# Designing an antibody Fv against a Bacillota acetyltransferase

The target is an acetyltransferase from Bacillota, possibly a single domain (residues cited without a prefix): MEYKEGKNRIYAVNDEGTEVGEVTFVPTGEDMFIIDHTGVDDVARGQGIAQELVKRAVEKAKTEGKKIIPLCPFAKSEFSKKPEYQAVQADK

The starting Fv (chains H: and L:, each numbered sequentially): VH: QVQLQESGPGLVKPSETLSLTCTVSGFSLNNALLSWIRQPPGKGLEWIGYIIVPLETQFHSPLKSRVTISVDTSKNQFSLKLSSVTAADTAVYYCAKYEPGDSLGGGYSERFYYWGQGTLVTVSS VL: DIQMTQSPSSLSASVGDRVTITCRASENISNRLAWYQQKQGKAPKLLLYAASNPGDGVPSRFSGSGSGTDYTLTISSLQPEDFATYFCQHYVTLPYTFGQGTKLEIK

Structure prediction before any mutation:
Amino acid sequence: MEYKEGKNRIYAVNDEGTEVGEVTFVPTGEDMFIIDHTGVDDVARGQGIAQELVKRAVEKAKTEGKKIIPLCPFAKSEFSKKPEYQAVQADK
Amino acid sequence: QVQLQESGPGLVKPSETLSLTCTVSGFSLNNALLSWIRQPPGKGLEWIGYIIVPLETQFHSPLKSRVTISVDTSKNQFSLKLSSVTAADTAVYYCAKYEPGDSLGGGYSERFYYWGQGTLVTVSS
Amino acid sequence: DIQMTQSPSSLSASVGDRVTITCRASENISNRLAWYQQKQGKAPKLLLYAASNPGDGVPSRFSGSGSGTDYTLTISSLQPEDFATYFCQHYVTLPYTFGQGTKLEIK
């Protein structure tokens, strides 16, 4: 599984070159982005892809000096479970 | 069930302030993306602005100097004030809550707004 | 801001017709596009999201296509209840702007 960055997204590509998941961002203000959506194809579920996508969004925020608003339900859940993500959470 | 309901005066005089309230239920206001959207009679939809409670407000560029969006979490309300109105501000005003969703069961989830029913505000002397 | 331009602004059609409405974005929106139906006096209702995915309860005669900057809503066989105004909207960056609308009238 290879993870690539696109415009306002990070996406997962399997060994066959098929995109099987993504996390999407919406920039807001100068120093924040919203995690708007997290999606993984049915055939690729159960492999930790959604968790890895959110993890990479957090790493992106740290590298860029930005904060995250975890709006989509999956991202909200991940940020509530993982205190280390809260360092980049807006209003934390 | 997510519900949104606009309320406020239906008639506002030119140069005065248009003031509307949206009462919400069925979701937590914290970290919700809430918008005001208007539609002049016979015309298209115009996004006015949004608030991500309690963090950030952004406005449509032509309107930004006249728009205030605020929230009262104790009353489950968010509000629009539009100052110095003219006849061009006559419109149906909607409040809306964005629903981002997830696609963990296949494909993309729905990304849409829950809309209030809308309220007509007429600007007239 | 990203501008959304719809075409045509209005059209007349008969029940059973195939109808096509287009939406062009001022920059690549990567399928982050919704289509809405609005009947007179009512709030907009979601038809399609992510350019081509139907919303809940949306009849199969509604379909979407396109990529990049150019997107199309197709109604394969127009029904009496489909006479309404149709809007596209992007959700790439805030503000999530709308097209100006396409009014579909009965011929």
């Amino acid at each position: 599984m290879e993870y690539k960055e696109g415009k306002n997204r990070i996406y997962a590509v399997n060994d066959e070159g098929t995109e099987v998941g993504e996390v999407t961002f919406v920039p807001t203000g100068e120093d924040m982005f919203i995690i708007d959506h997290t999606g993984v194809d049915d055939v690729a579920r159960g492999q930790g892809i959604a968790q890895e996508l959110v993890k990479r969004a957090v790493e992106k925020a740290k590298t860029e000096g930005k904060k995250i608003i975890p709006l989509c339900p999956f991202a909200k859940s991940e940020f509530s479970k993982k205190p280390e993500y809260q360092a980049v959470q807006a209003d934390k | 069930q997510v519900q949104l309901q606009e309320s406020g005066p239906g008639l506002v005089k030119p140069s005065e302030t248009l003031s509307l309230t949206c009462t919400v239920s069925g979701f937590s206001l914290n970290n919700a993306l809430l918008s005001w959207i208007r539609q002049p009679p016979g015309k298209g939809l115009e996004w006015i602005g949004y608030i991500i409670v309690p963090l950030e407000t952004q406005f449509h560029s032509p309107l930004k100097s006249r728009v205030t969006i605020s929230v009262d979490t104790s009353k489950n309300q968010f509000s629009l004030k539009l100052s110095s109105v003219t006849a061009a501000d006559t419109a149906v005003y909607y409040c809306a809550k964005y629903e981002p969703g997830d696609s963990l069961g296949g494909g993309y989830s729905e990304r849409f707004y829950y809309w209030g029913q809308g309220t007509l505000v007429t600007v007239s002397s | 801001d990203i501008q959304m331009t719809q075409s045509p602004s209005s059209l007349s059609a008969s029940v059973g017709d195939r109808v096509t409405i287009t939406c062009r974005a001022s920059e690549n929106i990567s399928n982050r596009l919704a289509w809405y139906q609005q009947k007179q006096g009512k709030a907009p209702k979601l038809l399609l999201y992510a350019a081509s995915n139907p919303g809940d309860g949306v009849p199969s005669r509604f379909s979407g296509s396109g990529s990049g900057t150019d997107y199309t809503l197709t109604i394969s066989s127009l029904q009496p209840e489909d006479f309404a105004t149709y809007f596209c909207q992007h959700y790439v960056t805030l503000p999530y702007t709308f097209g100006q609308g396409t009014k579909l009238e009965i011929k």

Every structure here, and every verdict on whether a swap helps, harms or preserves binding, comes from computation rather than measurement.

1. H:G106P, in CDR-H3, leaves computed binding about level. The glycine has no steady partner, and the proline only grazes target D42, while H:L104 stops resting on T38. The ring appears to add little, and the starting Fv remains the parent sequence.

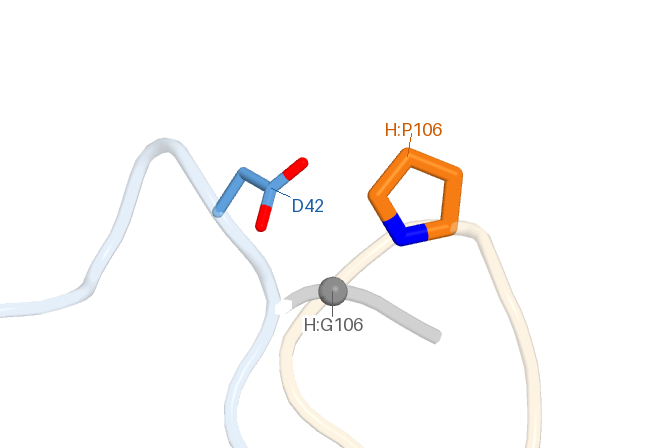
H:G106P near target D42, with the old binder laid onto the new pose; the old side chain is gray, the new one orange and target residues blue. Here and below, any dashes link polar atoms that lie close in one sampled model; the text follows the consensus of the predictions, so the two can differ.

2. With H:R111F, also in CDR-H3, the modelled interaction gets much weaker. The arginine lies against target H37, whereas the phenylalanine variant cannot be placed on the target with any confidence. A rigid ring may fit poorly where a flexible chain did, but there are no reliable new contacts to check this against. The swap is dropped.

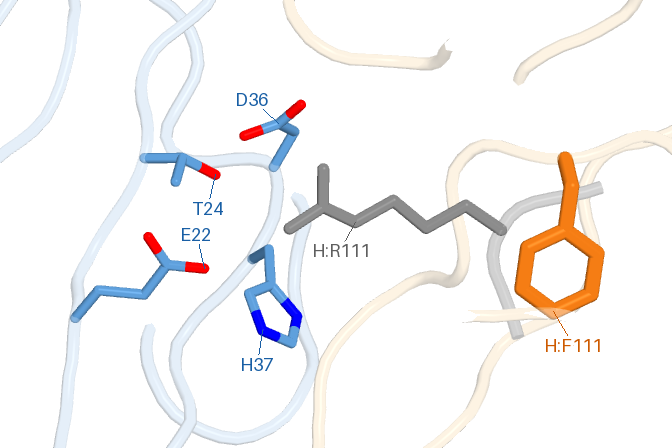
H:R111F with target E22, T24, D36 and H37.

3. The pair L:R32K/L94P, in CDR-L1 and CDR-L3, is predicted to be tolerated, with no real gain. Lysine keeps the positive charge and leans on target T24 as arginine does, and proline takes over the leucine's nonpolar contact with V26. Trading like for like probably explains the even result, and the parent sequence stands.

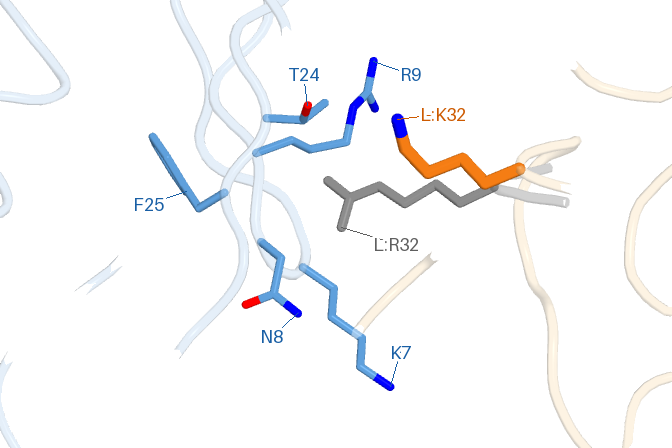
L:R32K with target K7, N8, R9, T24 and F25.

4. H:N31D/P100F/D102S/R111T scores above the parent sequence and replaces it. In CDR-H3, H:F100 keeps the proline's contacts with target L71 and C72 and extends to I34 and D36, while H:L33 and H:Y98 come off L71. H:S102 gives up the aspartate's close fit against C72, P73 and F74 and its hydrogen bond to the F74 backbone. H:T111 lets go of H37, so arginine is dispensable there in this setting. In CDR-H1, H:D31 skims L71 and K76 as the asparagine does. The phenyl ring's wider cover of a largely hydrophobic patch is a plausible source of the gain, but no swap is tested alone.

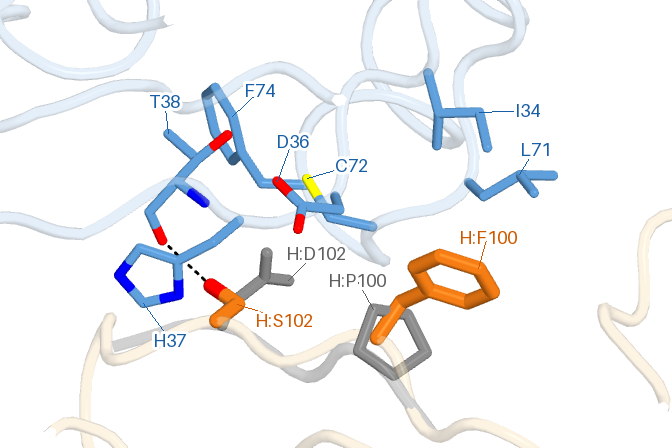
H:P100F/D102S with target I34, D36, H37, T38, L71, C72 and F74.

5. On making H:G101W/L:T93E, computed binding goes up, and both swaps are carried forward. In CDR-L3, a threonine loosely touching target N8, V26 and P27 becomes a glutamate that forms a salt bridge with K7. The tryptophan in CDR-H3 only brushes P73 in this model and lacks the glycine's backbone hydrogen bond to H37. Elsewhere, H:D31 gains a salt bridge with K76, while H:S103 loses a backbone bond with T38 and H:L104 leaves G39. The new charge pairs may outweigh those losses, though the two swaps cannot be separated.

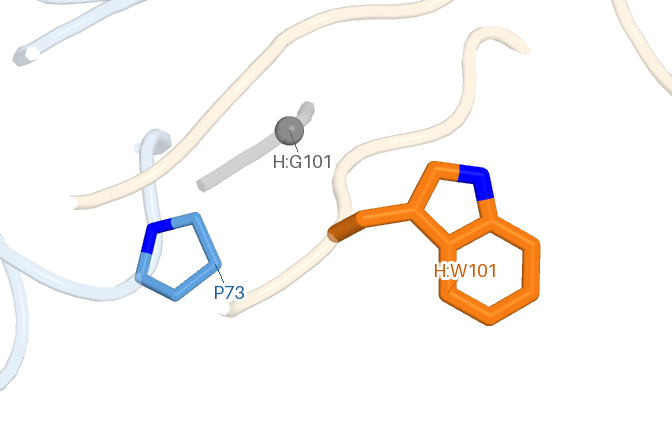
H:G101W near target P73, with the old binder laid onto the new pose.

6. H:Y50R, in CDR-H2, is predicted to be severely damaging and is discarded. Both side chains hydrogen-bond to target T28, so that bond alone is not enough. H:L55 loses D91 and L:L94 loses V26, although H:S102 and H:S103 gain hydrogen bonds. This spot near hydrophobic I34 may suit a neutral ring better than a charge that is costly to bury.

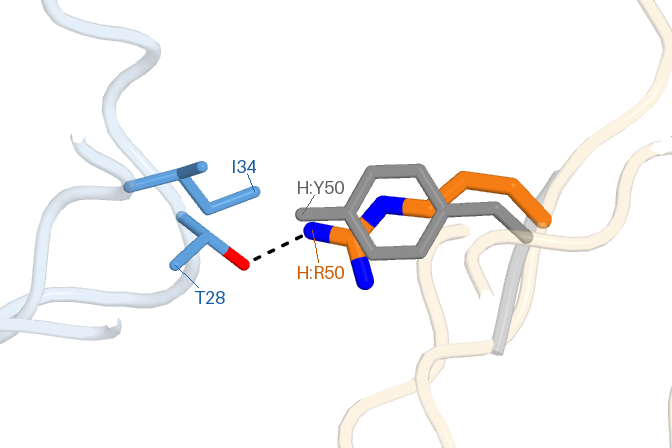
H:Y50R with target T28 and I34.

7. H:I52E/L55D/E56Y/L104F scores far below the parent sequence, which is retained. Before the change, H:I52 and H:L55 in CDR-H2 together cover target I34, I69, L71, A90 and D91, while H:E56 has no stable partner and H:L104 in CDR-H3 just reaches R45. The variant yields no trustworthy pose. Placing two carboxylates on a mostly greasy surface, one beside D91, is a likely cause, but the new aromatic residues could contribute.

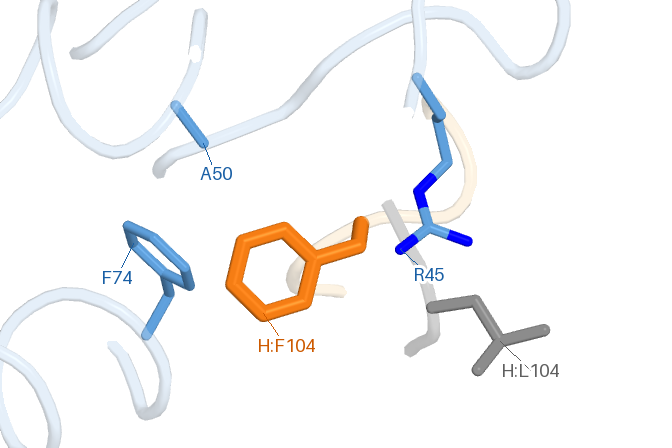
H:L104F with target R45, A50 and F74, the variant laid onto the earlier design's pose.

8. Computed binding goes down with L:Y96Q, in CDR-L3, so the tyrosine stays. Its ring makes only glancing contact with target V26, and glutamine makes no lasting contact at all. New hydrogen bonds from H:S102 and H:S103 do not compensate. So light a contact hardly explains the loss, and the ring may also support the neighboring loops.

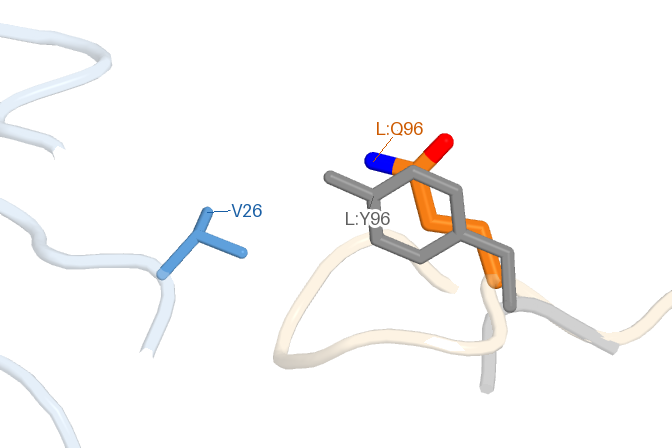
L:Y96Q with target V26.

9. H:L55Y, in CDR-H2, makes the modelled interaction much stronger and joins the parent sequence. Leucine sits against target I69, A90 and D91. Tyrosine keeps I69 and A90, exchanges D91 for K92 and hydrogen-bonds to Q89, while neighboring H:P54 also settles against K92. This single swap earns the credit, probably because a ring tipped with a hydroxyl serves both the nonpolar and polar groups around the target's C-terminal end.

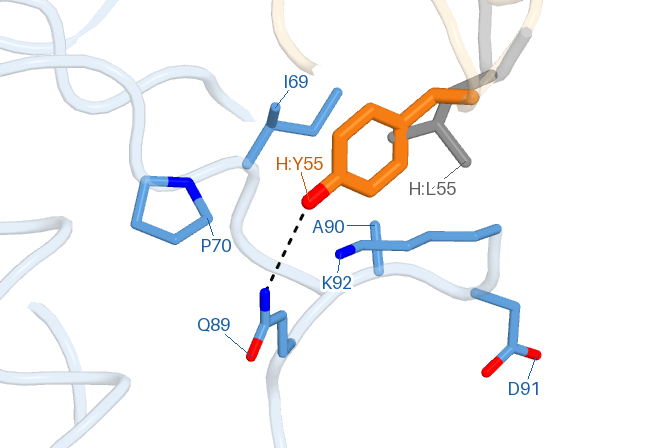
H:L55Y with target I69, P70, Q89, A90, D91 and K92.

10. L:S30F/Y91L, in CDR-L1 and CDR-L3, is computed to be highly unfavorable and is not kept. L:F30 loses the serine's faint contact with target R9, and L:L91 still grazes D36 but no longer V26. The binder also shifts, parting H:I52 from L71, H:F100 from D36 and H:L104 from R45, while other CDR-H3 residues pick up L71, P73 and H37. One or both original residues may help set the docking geometry.

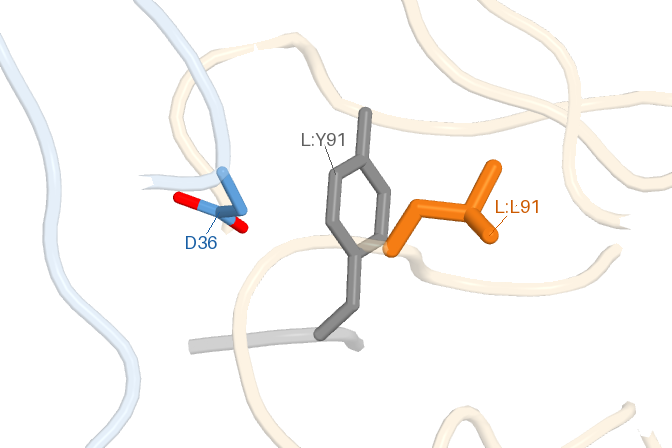
L:Y91L with target D36.

11. L:L94P, now on its own, sends computed binding sharply down, and leucine is retained. Firm packing against target V26 dwindles to a touch. H:D31 also loses its packing against K76, H:I52 leaves L71 and H:Y55 loses its bond to Q89, although the serines at H:102 and H:103 gain hydrogen bonds. This proline is tolerated in step 3, alongside L:R32K in an earlier parent sequence, so its cost seems to depend on the surrounding interface.

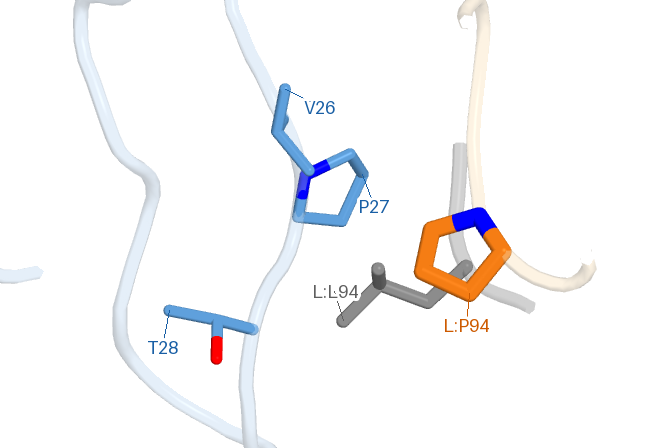
L:L94P with target V26, P27 and T28.

12. With H:W101G/L:V92N, the modelled interaction is far weaker, and neither swap is adopted. In the current parent sequence, H:W101 both lies against target H37 and bonds to it through the backbone; glycine keeps only the bond. In CDR-L3, L:V92 makes a backbone hydrogen bond to N8, which gives way to loose contacts with N8, F25 and V26. Either loss could matter, and H:L104 regaining G39 does not offset them.

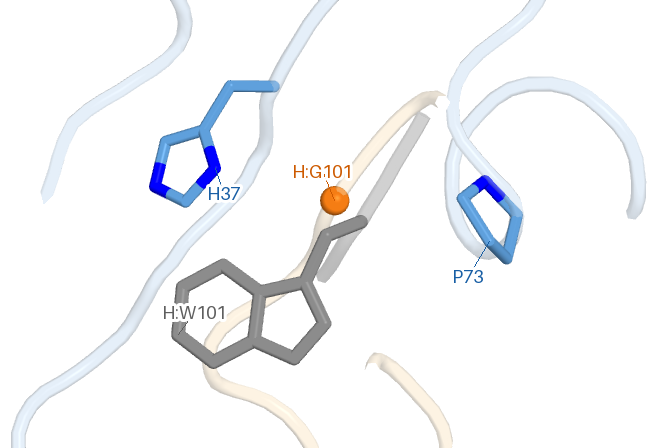
H:W101G with target H37 and P73.

13. L:V92N alone scores far below the parent sequence and is set aside. The backbone bond to target N8 disappears again, leaving asparagine skirting K7, N8, F25 and V26. Beta-branched valine may hold the main chain in the shape that bond needs. This swap could account for step 12 by itself, so the value of H:W101 remains unresolved.

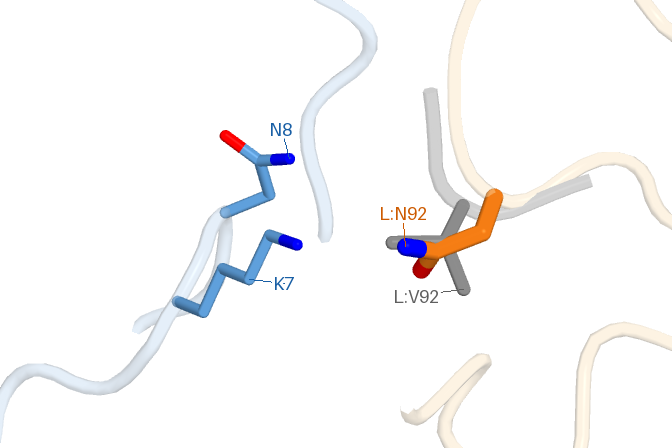
L:V92N with target K7 and N8.

14. H:L33I/L:R32K, in CDR-H1 and CDR-L1, is predicted to be very damaging, leaving the parent sequence unchanged. Isoleucine brushes target I34 where leucine has no steady contact. Lysine keeps the salt bridge that arginine now makes with D36, and replaces packing against T24 with a hydrogen bond. These local changes explain little. H:I52 loses L71 and H:L104 loses R45, which suggests an indirect effect that cannot be assigned to either swap.

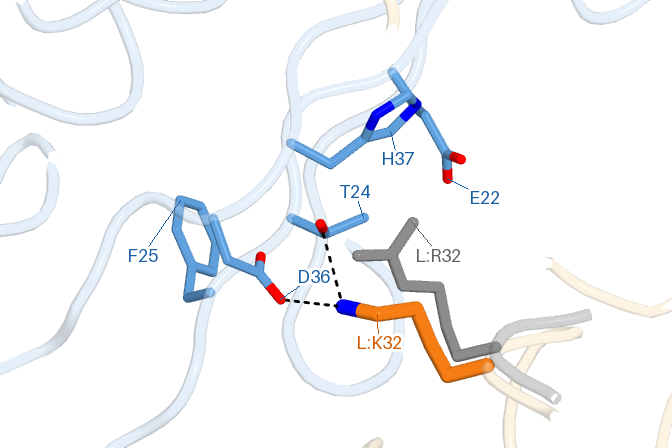
L:R32K with target E22, T24, F25, D36 and H37.

15. For H:T57Y/S103G/G106R/G107Q, computed binding falls steeply, and the set is rejected. In CDR-H2, tyrosine loses the threonine's hold on target T28 and M32. In CDR-H3, H:G103 trades the serine's hydrogen bonds to V40 and R45 for a backbone bond with T38, while H:R106 and H:Q107 lose the glycines' light contact with P73. L:Y96 closes onto V26, but the three larger side chains find no steady partner. The lost contacts and an altered loop shape may both contribute.

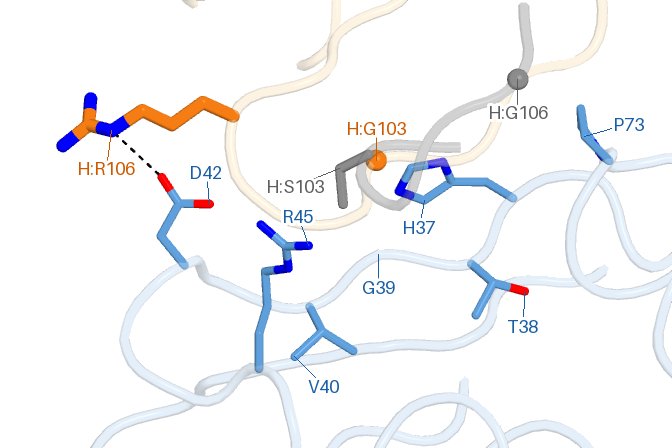
H:S103G/G106R with target H37, T38, G39, V40, D42, R45 and P73.

The best design overall carries H:N31D/L55Y/P100F/G101W/D102S/R111T and L:T93E, from steps 4, 5 and 9. Its predicted binding is far stronger than that of the starting Fv, and its interface is modelled with confidence.

Its sequence is: VH: QVQLQESGPGLVKPSETLSLTCTVSGFSLNDALLSWIRQPPGKGLEWIGYIIVPYETQFHSPLKSRVTISVDTSKNQFSLKLSSVTAADTAVYYCAKYEFWSSLGGGYSETFYYWGQGTLVTVSS VL: DIQMTQSPSSLSASVGDRVTITCRASENISNRLAWYQQKQGKAPKLLLYAASNPGDGVPSRFSGSGSGTDYTLTISSLQPEDFATYFCQHYVELPYTFGQGTKLEIK

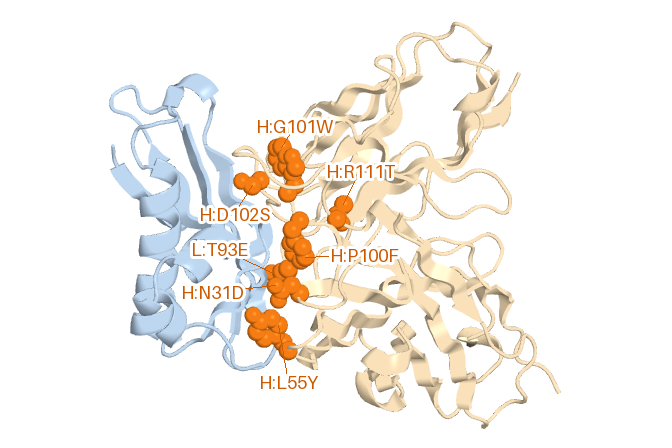
The whole final complex, with the target pale blue, the binder pale orange and side chains that differ from the start as orange spheres.

Against this target, the predictions favor aromatic and aliphatic cover for I34, I69 and L71. The clearest case is tyrosine at H:55, which also bonds to Q89. It is joined by H:Y50, H:I52 and H:F100, with the compact H:T57 against T28 and M32. In CDR-H3, H:W101 meets H37, serines at H:102 and H:103 bond to the backbone of T38 and V40, and H:L104 rests among V40, R45 and F74.

The favored design also pairs charges: H:D31 with K76, L:E27 and L:E93 with K7, and L:R32 with D36, though no step isolates their worth. In CDR-L3, the models prefer valine at L:92 by N8, with leucine at L:94 and tyrosine at L:96 near V26.

The predictions argue against arginine at H:50, phenylalanine at H:111, asparagine at L:92, glutamine at L:96 and, in the improved interface, proline at L:94. The combined swaps also caution, less specifically, against acids facing the hydrophobic patch and bulky replacements for small loop residues.